# Substitutions in a nanobody against a bacterial T9SS type A sorting domain

The nanobody covered a surface made mostly of β-strands on its target, a bacterial T9SS type A sorting domain-containing protein. Aliphatic and aromatic side chains lay there among arginines and small polar residues. All structures and binding outcomes here came from prediction, and none was measured.

Target sequence: MSVSNEIADLTDIPGEFSLDQNYPNPFNPSTNISYSLPSNSTVNISVYDINGRKVADLLAGESKTAGNHTLSFDASNLASGVYLYRIDANSVSQNRSFSQIKRMTLIK

Starting nanobody: EVQLVESGGGLVQAGGSLRLSCAASGSIGRVLVTGWYRQAPGKQRVVVASIDILGFTYYSNSVKGRFTISRDNAKNTVYLQMNSLKPEDTAVYYCWLQSLAGNNYWGQGTQVTVSS

Modelled complex:
Amino acid sequence: MSVSNEIADLTDIPGEFSLDQNYPNPFNPSTNISYSLPSNSTVNISVYDINGRKVADLLAGESKTAGNHTLSFDASNLASGVYLYRIDANSVSQNRSFSQIKRMTLIK
Amino acid sequence: EVQLVESGGGLVQAGGSLRLSCAASGSIGRVLVTGWYRQAPGKQRVVVASIDILGFTYYSNSVKGRFTISRDNAKNTVYLQMNSLKPEDTAVYYCWLQSLAGNNYWGQGTQVTVSS
Repeated sequence: MSVSNEIADLTDIPGEFSLDQNYPNPFNPSTNISYSLPSNSTVNISVYDINGRKVADLLAGESKTAGNHTLSFDASNLASGVYLYRIDANSVSQNRSFSQIKRMTLIK
Repeated sequence: EVQLVESGGGLVQAGGSLRLSCAASGSIGRVLVTGWYRQAPGKQRVVVASIDILGFTYYSNSVKGRFTISRDNAKNTVYLQMNSLKPEDTAVYYCWLQSLAGNNYWGQGTQVTVSS
């Protein structure tokens, strides 16, 4: 967490990386995936079926600023079932990295 | 119920090697992700390495190239091979497992001490 403030703290910069559980879950056919970055990072987010086949790249090596982020995932072309979403984040300037995987349930 | 039992910790000279093991017992179902965290005195518990259901591995930057995570699914066991150990690797190492159903389990920790 940064300690330098000239005025009131106007934003809530997270102290740690995180990947949130998607919402809604179960979902049909769209859901939101939220994640937090404590520093500017290169981010990958991909979706897989339970058998390990990649079904989507939601972020592919994209630069994102420190803060809280949300993206929308539209699964209109996928069958109902359990899917896995995985983040890889690497801080450009601070030699920090993060990886996490979570599951989500599509019910059409 | 589910228990995680760590072994392989101890005292080792700098430059040496240790192999940690963590055996999971009980009915855990499919494993979503498992791995190792460590906590040095006065520091926060931080991830060291993990391996997920898809086979992807993750290593913190401080251990890349020196540590290797592996698993034996038949024995429900995850391993951490720690080579080229440094005094800064001194910590309590915790095994961690998250099941596909969403349950989180922690071992009780094993001390690793690297002397100079």

Numbering runs sequentially along each chain, without an antibody scheme. In the starting model, the binder's CDR1 rested on target Ile101, CDR2 stretched from Tyr48 and Leu84 across Arg86 to Ser97, Phe98 and Ser99, and CDR3 met Ile50 and Arg103. Framework Asn61 hydrogen-bonded to target Asn95.

Each candidate was built from and compared with the working design, the best sequence up to that point. All substitutions were in the binder.

## Leu32Arg/Tyr58His/Tyr59Phe

Predicted affinity was far lower with Leu32Arg/Tyr58His/Tyr59Phe, and no reliable pose emerged. Leu32 had packed on target Ile101, Tyr58 had covered Ser97 to Ser99 while hydrogen-bonding to Ser97, and Tyr59 had only grazed Ser97. A charge beside isoleucine or a smaller ring at 58 could have been responsible.

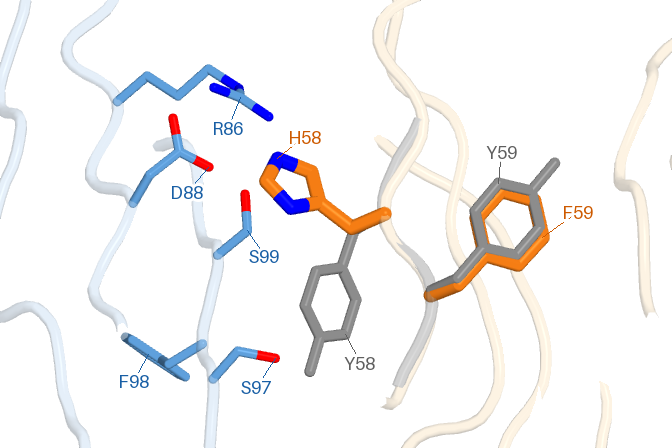
Tyr58His and Tyr59Phe laid onto the earlier pose near target Arg86 and Ser97 to Ser99, with old side chains gray, new ones orange and target residues blue. Dashes in these pictures mark polar contacts in a single prediction; some don't hold up in repeat predictions, and the text doesn't count them.

## Phe56Ser

Phe56Ser was predicted to be neutral. The CDR2 ring had packed on target Tyr48 and Arg86, whereas serine hydrogen-bonded to Arg86. Binder Lys64 gained a hydrogen bond to target Ser97, while Val33, Leu54 and Tyr58 lost packing on target Ile101, Leu84 and Ser97, respectively. Polar gains apparently balanced the lost packing, and Phe56 was retained.

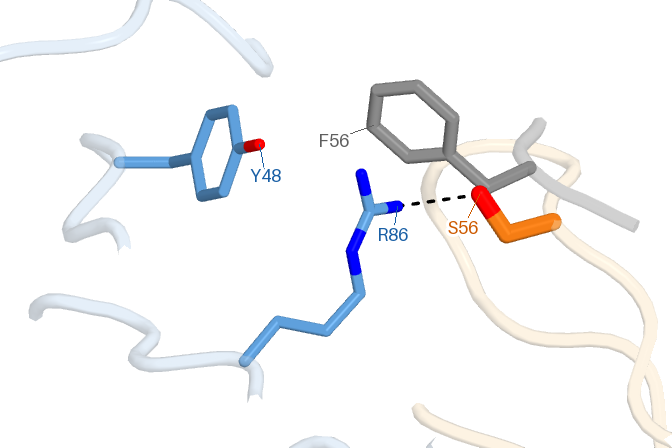
Phe56Ser beside target Tyr48 and Arg86.

## Phe56Trp

The Phe56Trp candidate was predicted to bind more weakly and could not be placed with confidence. Since both phenylalanine and serine had been accommodated, the larger indole may have crowded target Tyr48 and Arg86.

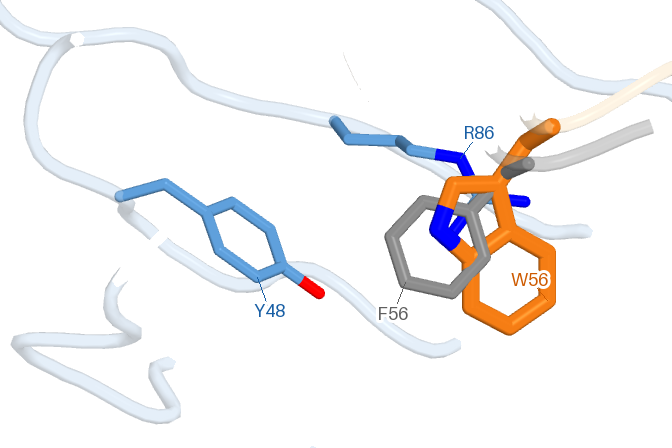
Phe56Trp with target Tyr48 and Arg86.

## Leu54Asn

For Leu54Asn, the predicted effect was strongly negative, leaving no dependable pose. Leucine in CDR2 had packed against target Tyr48, Leu84 and Ile101. Asparagine is similar in size but polar, and this hydrophobic patch probably offered little to compensate for stripping water from its amide.

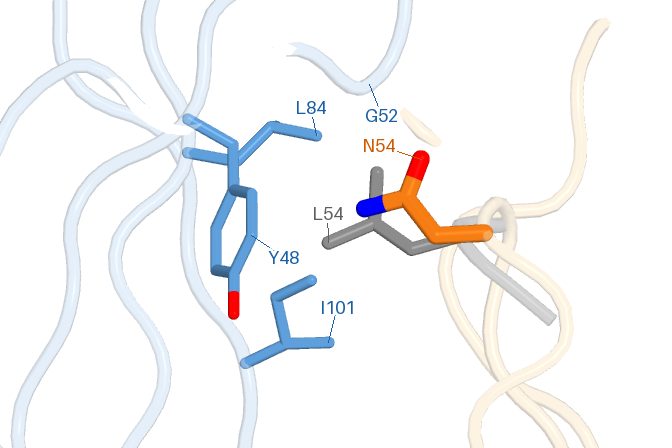
Leu54Asn overlaid on the earlier pose among target Tyr48, Leu84 and Ile101.

## Arg30Asp/Leu32Arg/Leu54Met

Arg30Asp/Leu32Arg/Leu54Met was predicted to be highly deleterious, and its binding mode was uncertain. Arg30 had only brushed target Ile50, but both leucines had packed on Ile101. Arginine at 32 was again a suspect, although the charge reversal at 30 or the loss of leucine's branched shape at 54 could also have mattered.

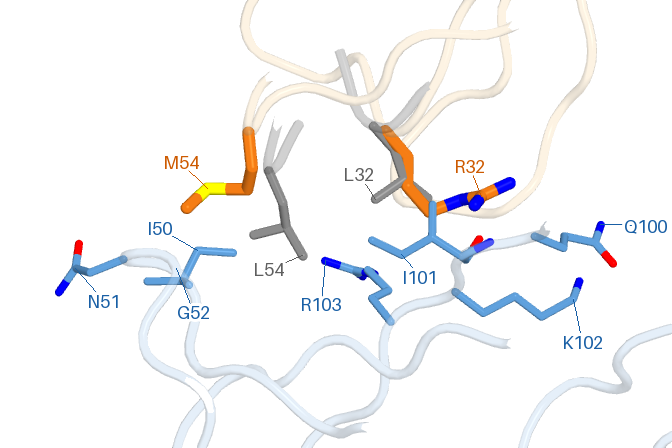
Leu32Arg and Leu54Met superimposed on the earlier pose near target Ile50, Ile101 and Arg103.

## Leu32Met/Tyr58Phe

With Leu32Met/Tyr58Phe, predicted affinity was higher. Where leucine had packed only on target Ile101, the longer, flexible methionine also reached Leu84, Lys102 and Arg103. Phe58 kept the packing on target Ser97, Phe98 and Ser99 without tyrosine's hydrogen bonds, and binder Val33 lost its packing on Ile101.

The wider CDR1 contact was a plausible source of the gain, but neither substitution was tested alone. Both entered the working design.

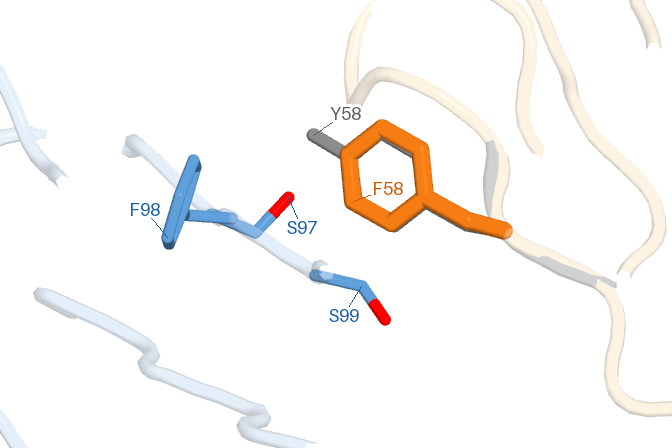
Tyr58Phe against target Ser97, Phe98 and Ser99.

## Phe58Tyr/Ser99Asp

Phe58Tyr/Ser99Asp was predicted to bind much more weakly, with no trustworthy pose. Phe58 had lain along target Ser97 to Ser99, while the binder's own Ser99, in CDR3, had made no stable contact. Tyrosine had been accommodated in the starting design, so the aspartate may have disturbed CDR3, but the contacts did not settle the cause.

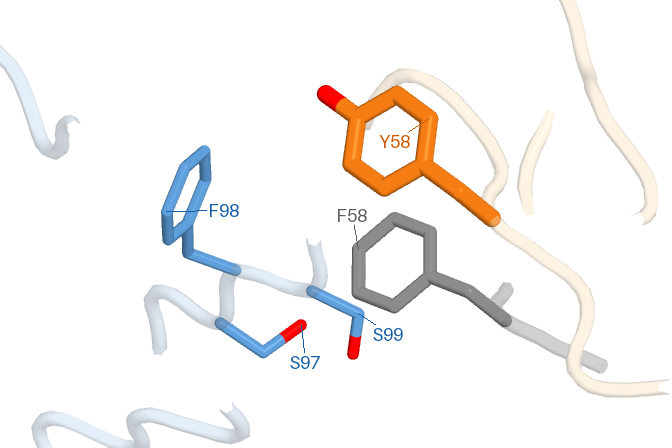
Phe58Tyr beside target Ser97, Phe98 and Ser99.

## Ile53Val/Phe58Leu

Predicted affinity fell sharply with Ile53Val/Phe58Leu, and the pose became unreliable. Ile53 had made only glancing contact with target Leu84 and Ile101. Leucine at 58 lacked the flat ring that had covered target Ser97 to Ser99, though shortening residue 53 might also have loosened CDR2.

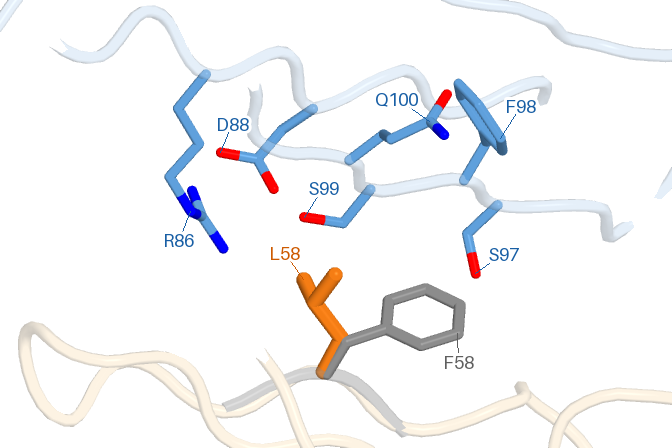
Phe58Leu laid onto the earlier pose near target Arg86 and Ser97 to Ser99.

## Asp52Tyr/Thr57Ala/Leu100Thr

The predicted effect of Asp52Tyr/Thr57Ala/Leu100Thr was strongly negative, with no well-defined complex. Asp52 had formed a salt bridge with target Arg86 and packed on Ile101. Thr57 had only skimmed Arg86, and Leu100 had hydrogen-bonded through its backbone to Arg103. Replacing the carboxylate with a bulky neutral ring was the likeliest cost, though it was not isolated.

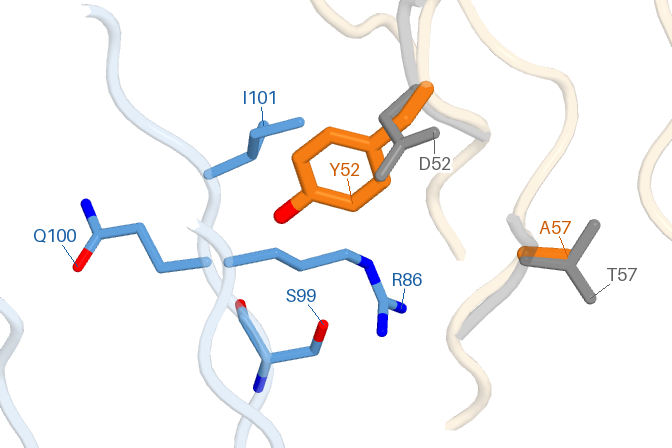
Asp52Tyr and Thr57Ala overlaid on the earlier pose by target Arg86, Ser99 and Ile101.

## Phe56Ser/Phe58Tyr/Ser99Asp

Phe56Ser/Phe58Tyr/Ser99Asp was predicted to be highly deleterious and gave no credible pose. It exchanged the ring on target Tyr48 and Arg86 for the previously neutral serine, which did not rescue the Phe58Tyr/Ser99Asp pair.

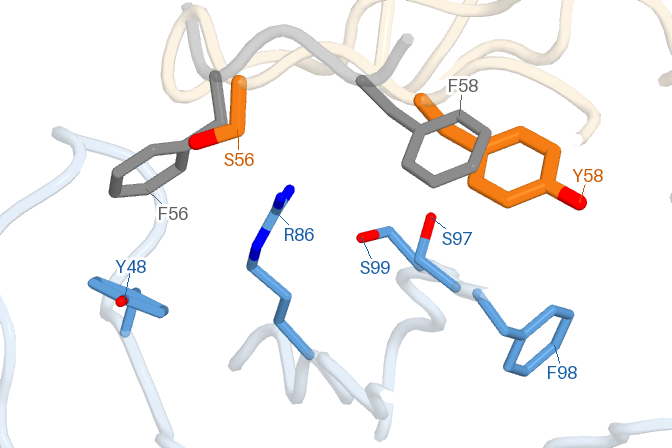
Phe58Tyr and Phe56Ser with target Tyr48, Arg86 and Ser97 to Ser99.

## Asp52Tyr/Leu100Phe

The Asp52Tyr/Leu100Phe candidate was predicted to bind far more weakly, and its placement was doubtful. Tyrosine again removed the charge that had paired with target Arg86. Leu100's hydrogen bond to target Arg103 had used the backbone, which phenylalanine could in principle also supply, so suspicion fell mainly on position 52.

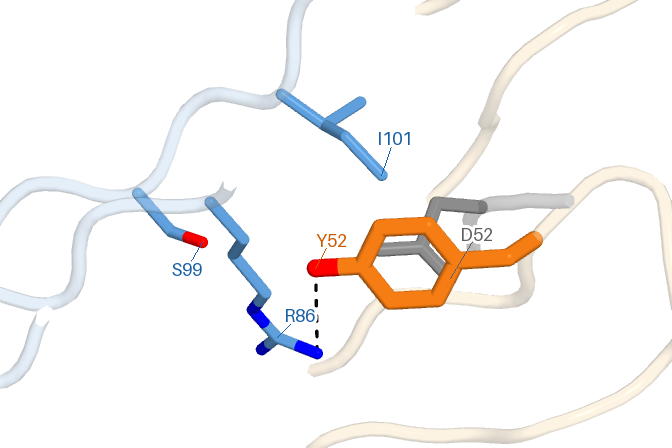
Asp52Tyr near target Arg86, Ser99 and Ile101.

## Leu54Phe/Phe56Tyr/Tyr59Lys

Leu54Phe/Phe56Tyr/Tyr59Lys gave much lower predicted affinity and no settled pose. Leu54 and Phe56 had both packed on target Tyr48, so enlarging them together may have crowded it. Tyr59 had scarcely met target Ser97, but a lysine there could have affected the nanobody's own structure.

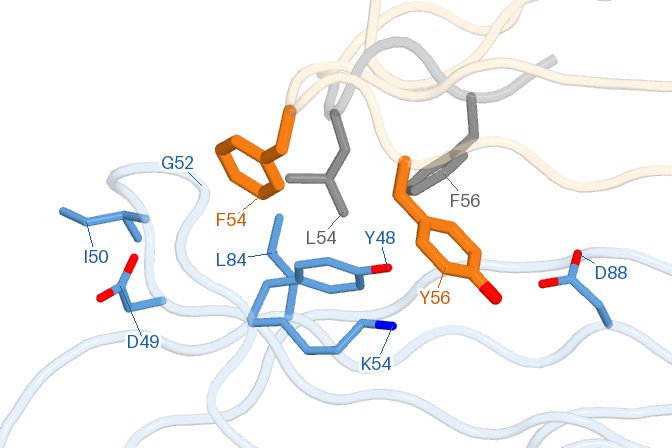
Leu54Phe and Phe56Tyr around target Tyr48, Ile50 and Leu84.

## Ile53Met/Leu54Phe/Leu100Glu

For Ile53Met/Leu54Phe/Leu100Glu, the predicted effect was strongly negative, and the model gave no firm pose. Glutamate might have complemented target Arg103, but no such pairing could be established. Phenylalanine again replaced the leucine fitted against target Tyr48, Leu84 and Ile101, suggesting that hydrophobicity alone was insufficient, although the change at peripheral Ile53 further clouded attribution.

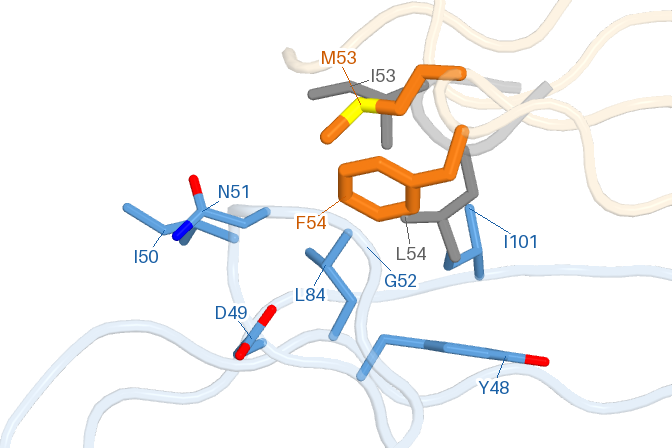
Leu54Phe and Ile53Met near target Tyr48, Leu84 and Ile101.

## Phe58Asp/Ala101Pro

Phe58Asp/Ala101Pro was predicted to bind far more weakly and lacked a convincing pose. A short, charged side chain replaced the ring on target Ser97 to Ser99. Binder Ala101 had only grazed target Arg103, but proline could have distorted the adjoining CDR3 backbone that hydrogen-bonded to it.

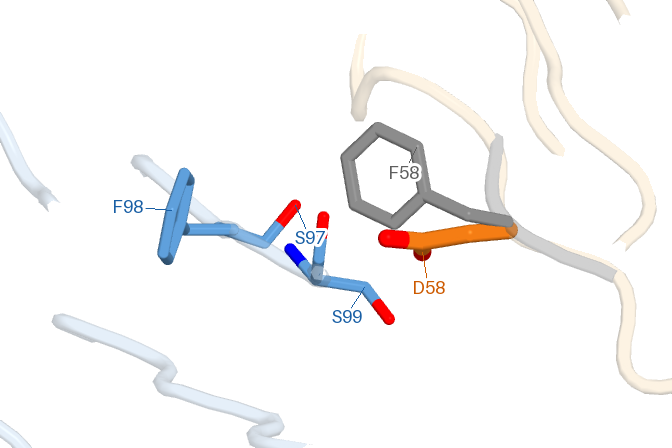
Phe58Asp superimposed on the earlier pose beside target Ser97, Phe98 and Ser99.

## Asp52Ser/Phe56Tyr

Predicted affinity was far lower with Asp52Ser/Phe56Tyr, and the pose was unresolved. Both original residues had contacted target Arg86. Serine removed the salt bridge without adding bulk, which pointed toward a need for the charge, although the new hydroxyl at 56 could have contributed.

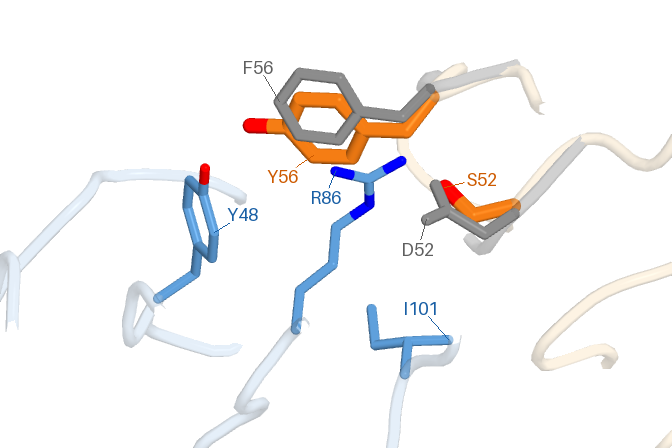
Phe56Tyr and Asp52Ser laid onto the earlier pose by target Tyr48, Arg86 and Ile101.

## Asn104Asp

Asn104Asp was predicted to be beneficial and joined the working design. Neither residue at this CDR3 position made a persistent target contact, so the contacts did not explain the gain. Longer-range attraction to the target's basic residues or an effect on loop shape remained possible.

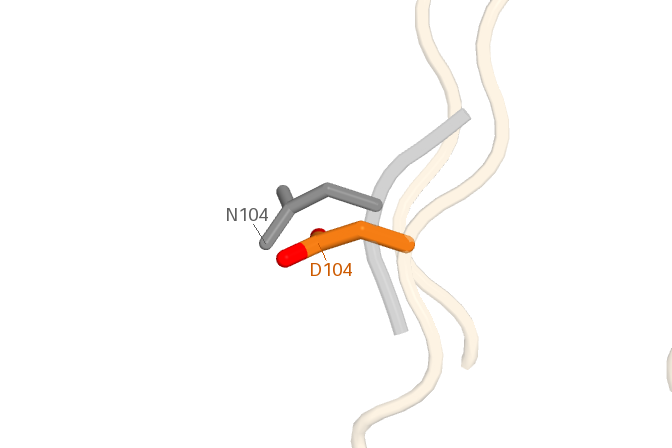
Asn104Asp, with no target residue close enough to be drawn.

## Val33Asp/Thr57Lys/Leu100Phe

The Val33Asp/Thr57Lys/Leu100Phe candidate was predicted to bind more tightly. Asp33 packed on target Ile101, which valine had by then only brushed, while Lys57, like threonine, stayed at the fringe of Arg86. Phe100 kept the backbone hydrogen bond to target Arg103 and added packing on it, a contact that suits an aromatic ring beside arginine.

All three were carried forward, and none could be credited alone. The accommodation of Phe100 also strengthened the case against Asp52Tyr in their earlier pairing.

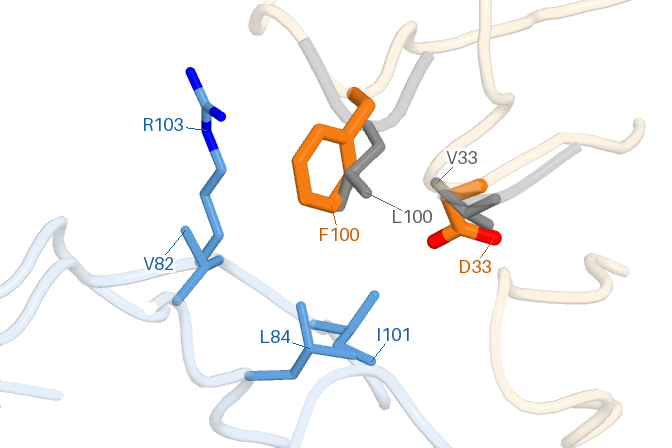
Leu100Phe and Val33Asp near target Val82, Leu84, Ile101 and Arg103.

## The resulting design

The best design overall carried Leu32Met/Val33Asp/Thr57Lys/Tyr58Phe/Leu100Phe/Asn104Asp. Its predicted affinity was far higher than that of the starting nanobody, and its interface was modelled with confidence.

Final nanobody: EVQLVESGGGLVQAGGSLRLSCAASGSIGRVMDTGWYRQAPGKQRVVVASIDILGFKFYSNSVKGRFTISRDNAKNTVYLQMNSLKPEDTAVYYCWLQSFAGNDYWGQGTQVTVSS

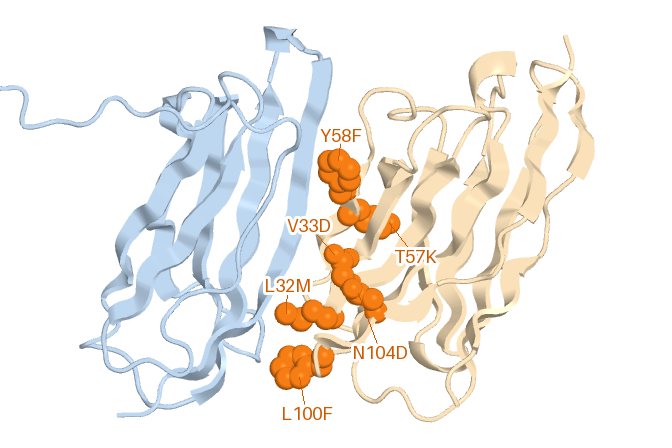
The whole final complex, with the target pale blue, the binder pale orange and side chains that differ from the start as orange spheres.

## What this target wants from a binder

The predictions favored nonpolar side chains of suitable shape on the target's hydrophobic patch: leucine at binder position 54 against Tyr48, Leu84 and Ile101, and methionine at 32 reaching across Leu84 and Ile101 to Arg103. They also favored keeping Asp52 paired with target Arg86 and an aromatic ring at 58, phenylalanine in the best design, along target Ser97 to Ser99. Position 56 accepted phenylalanine or serine beside target Tyr48 and Arg86.

At the edges, the favored design placed binder Asp33 on target Ile101 and Phe100 on Arg103, with its backbone hydrogen bond intact. Framework Asn61, never varied, hydrogen-bonded to target Asn95 and Ser97. Aspartate was preferred at binder position 104 despite having no steady contact.

The clearest substitutions to avoid, each predicted to weaken binding by itself, were Leu54Asn and Phe56Trp. Evidence from combinations, and therefore less certain, also argued against losing Asp52 or introducing arginine at 32, phenylalanine at 54, tyrosine at 56, histidine, leucine or aspartate at 58, or aspartate at binder position 99.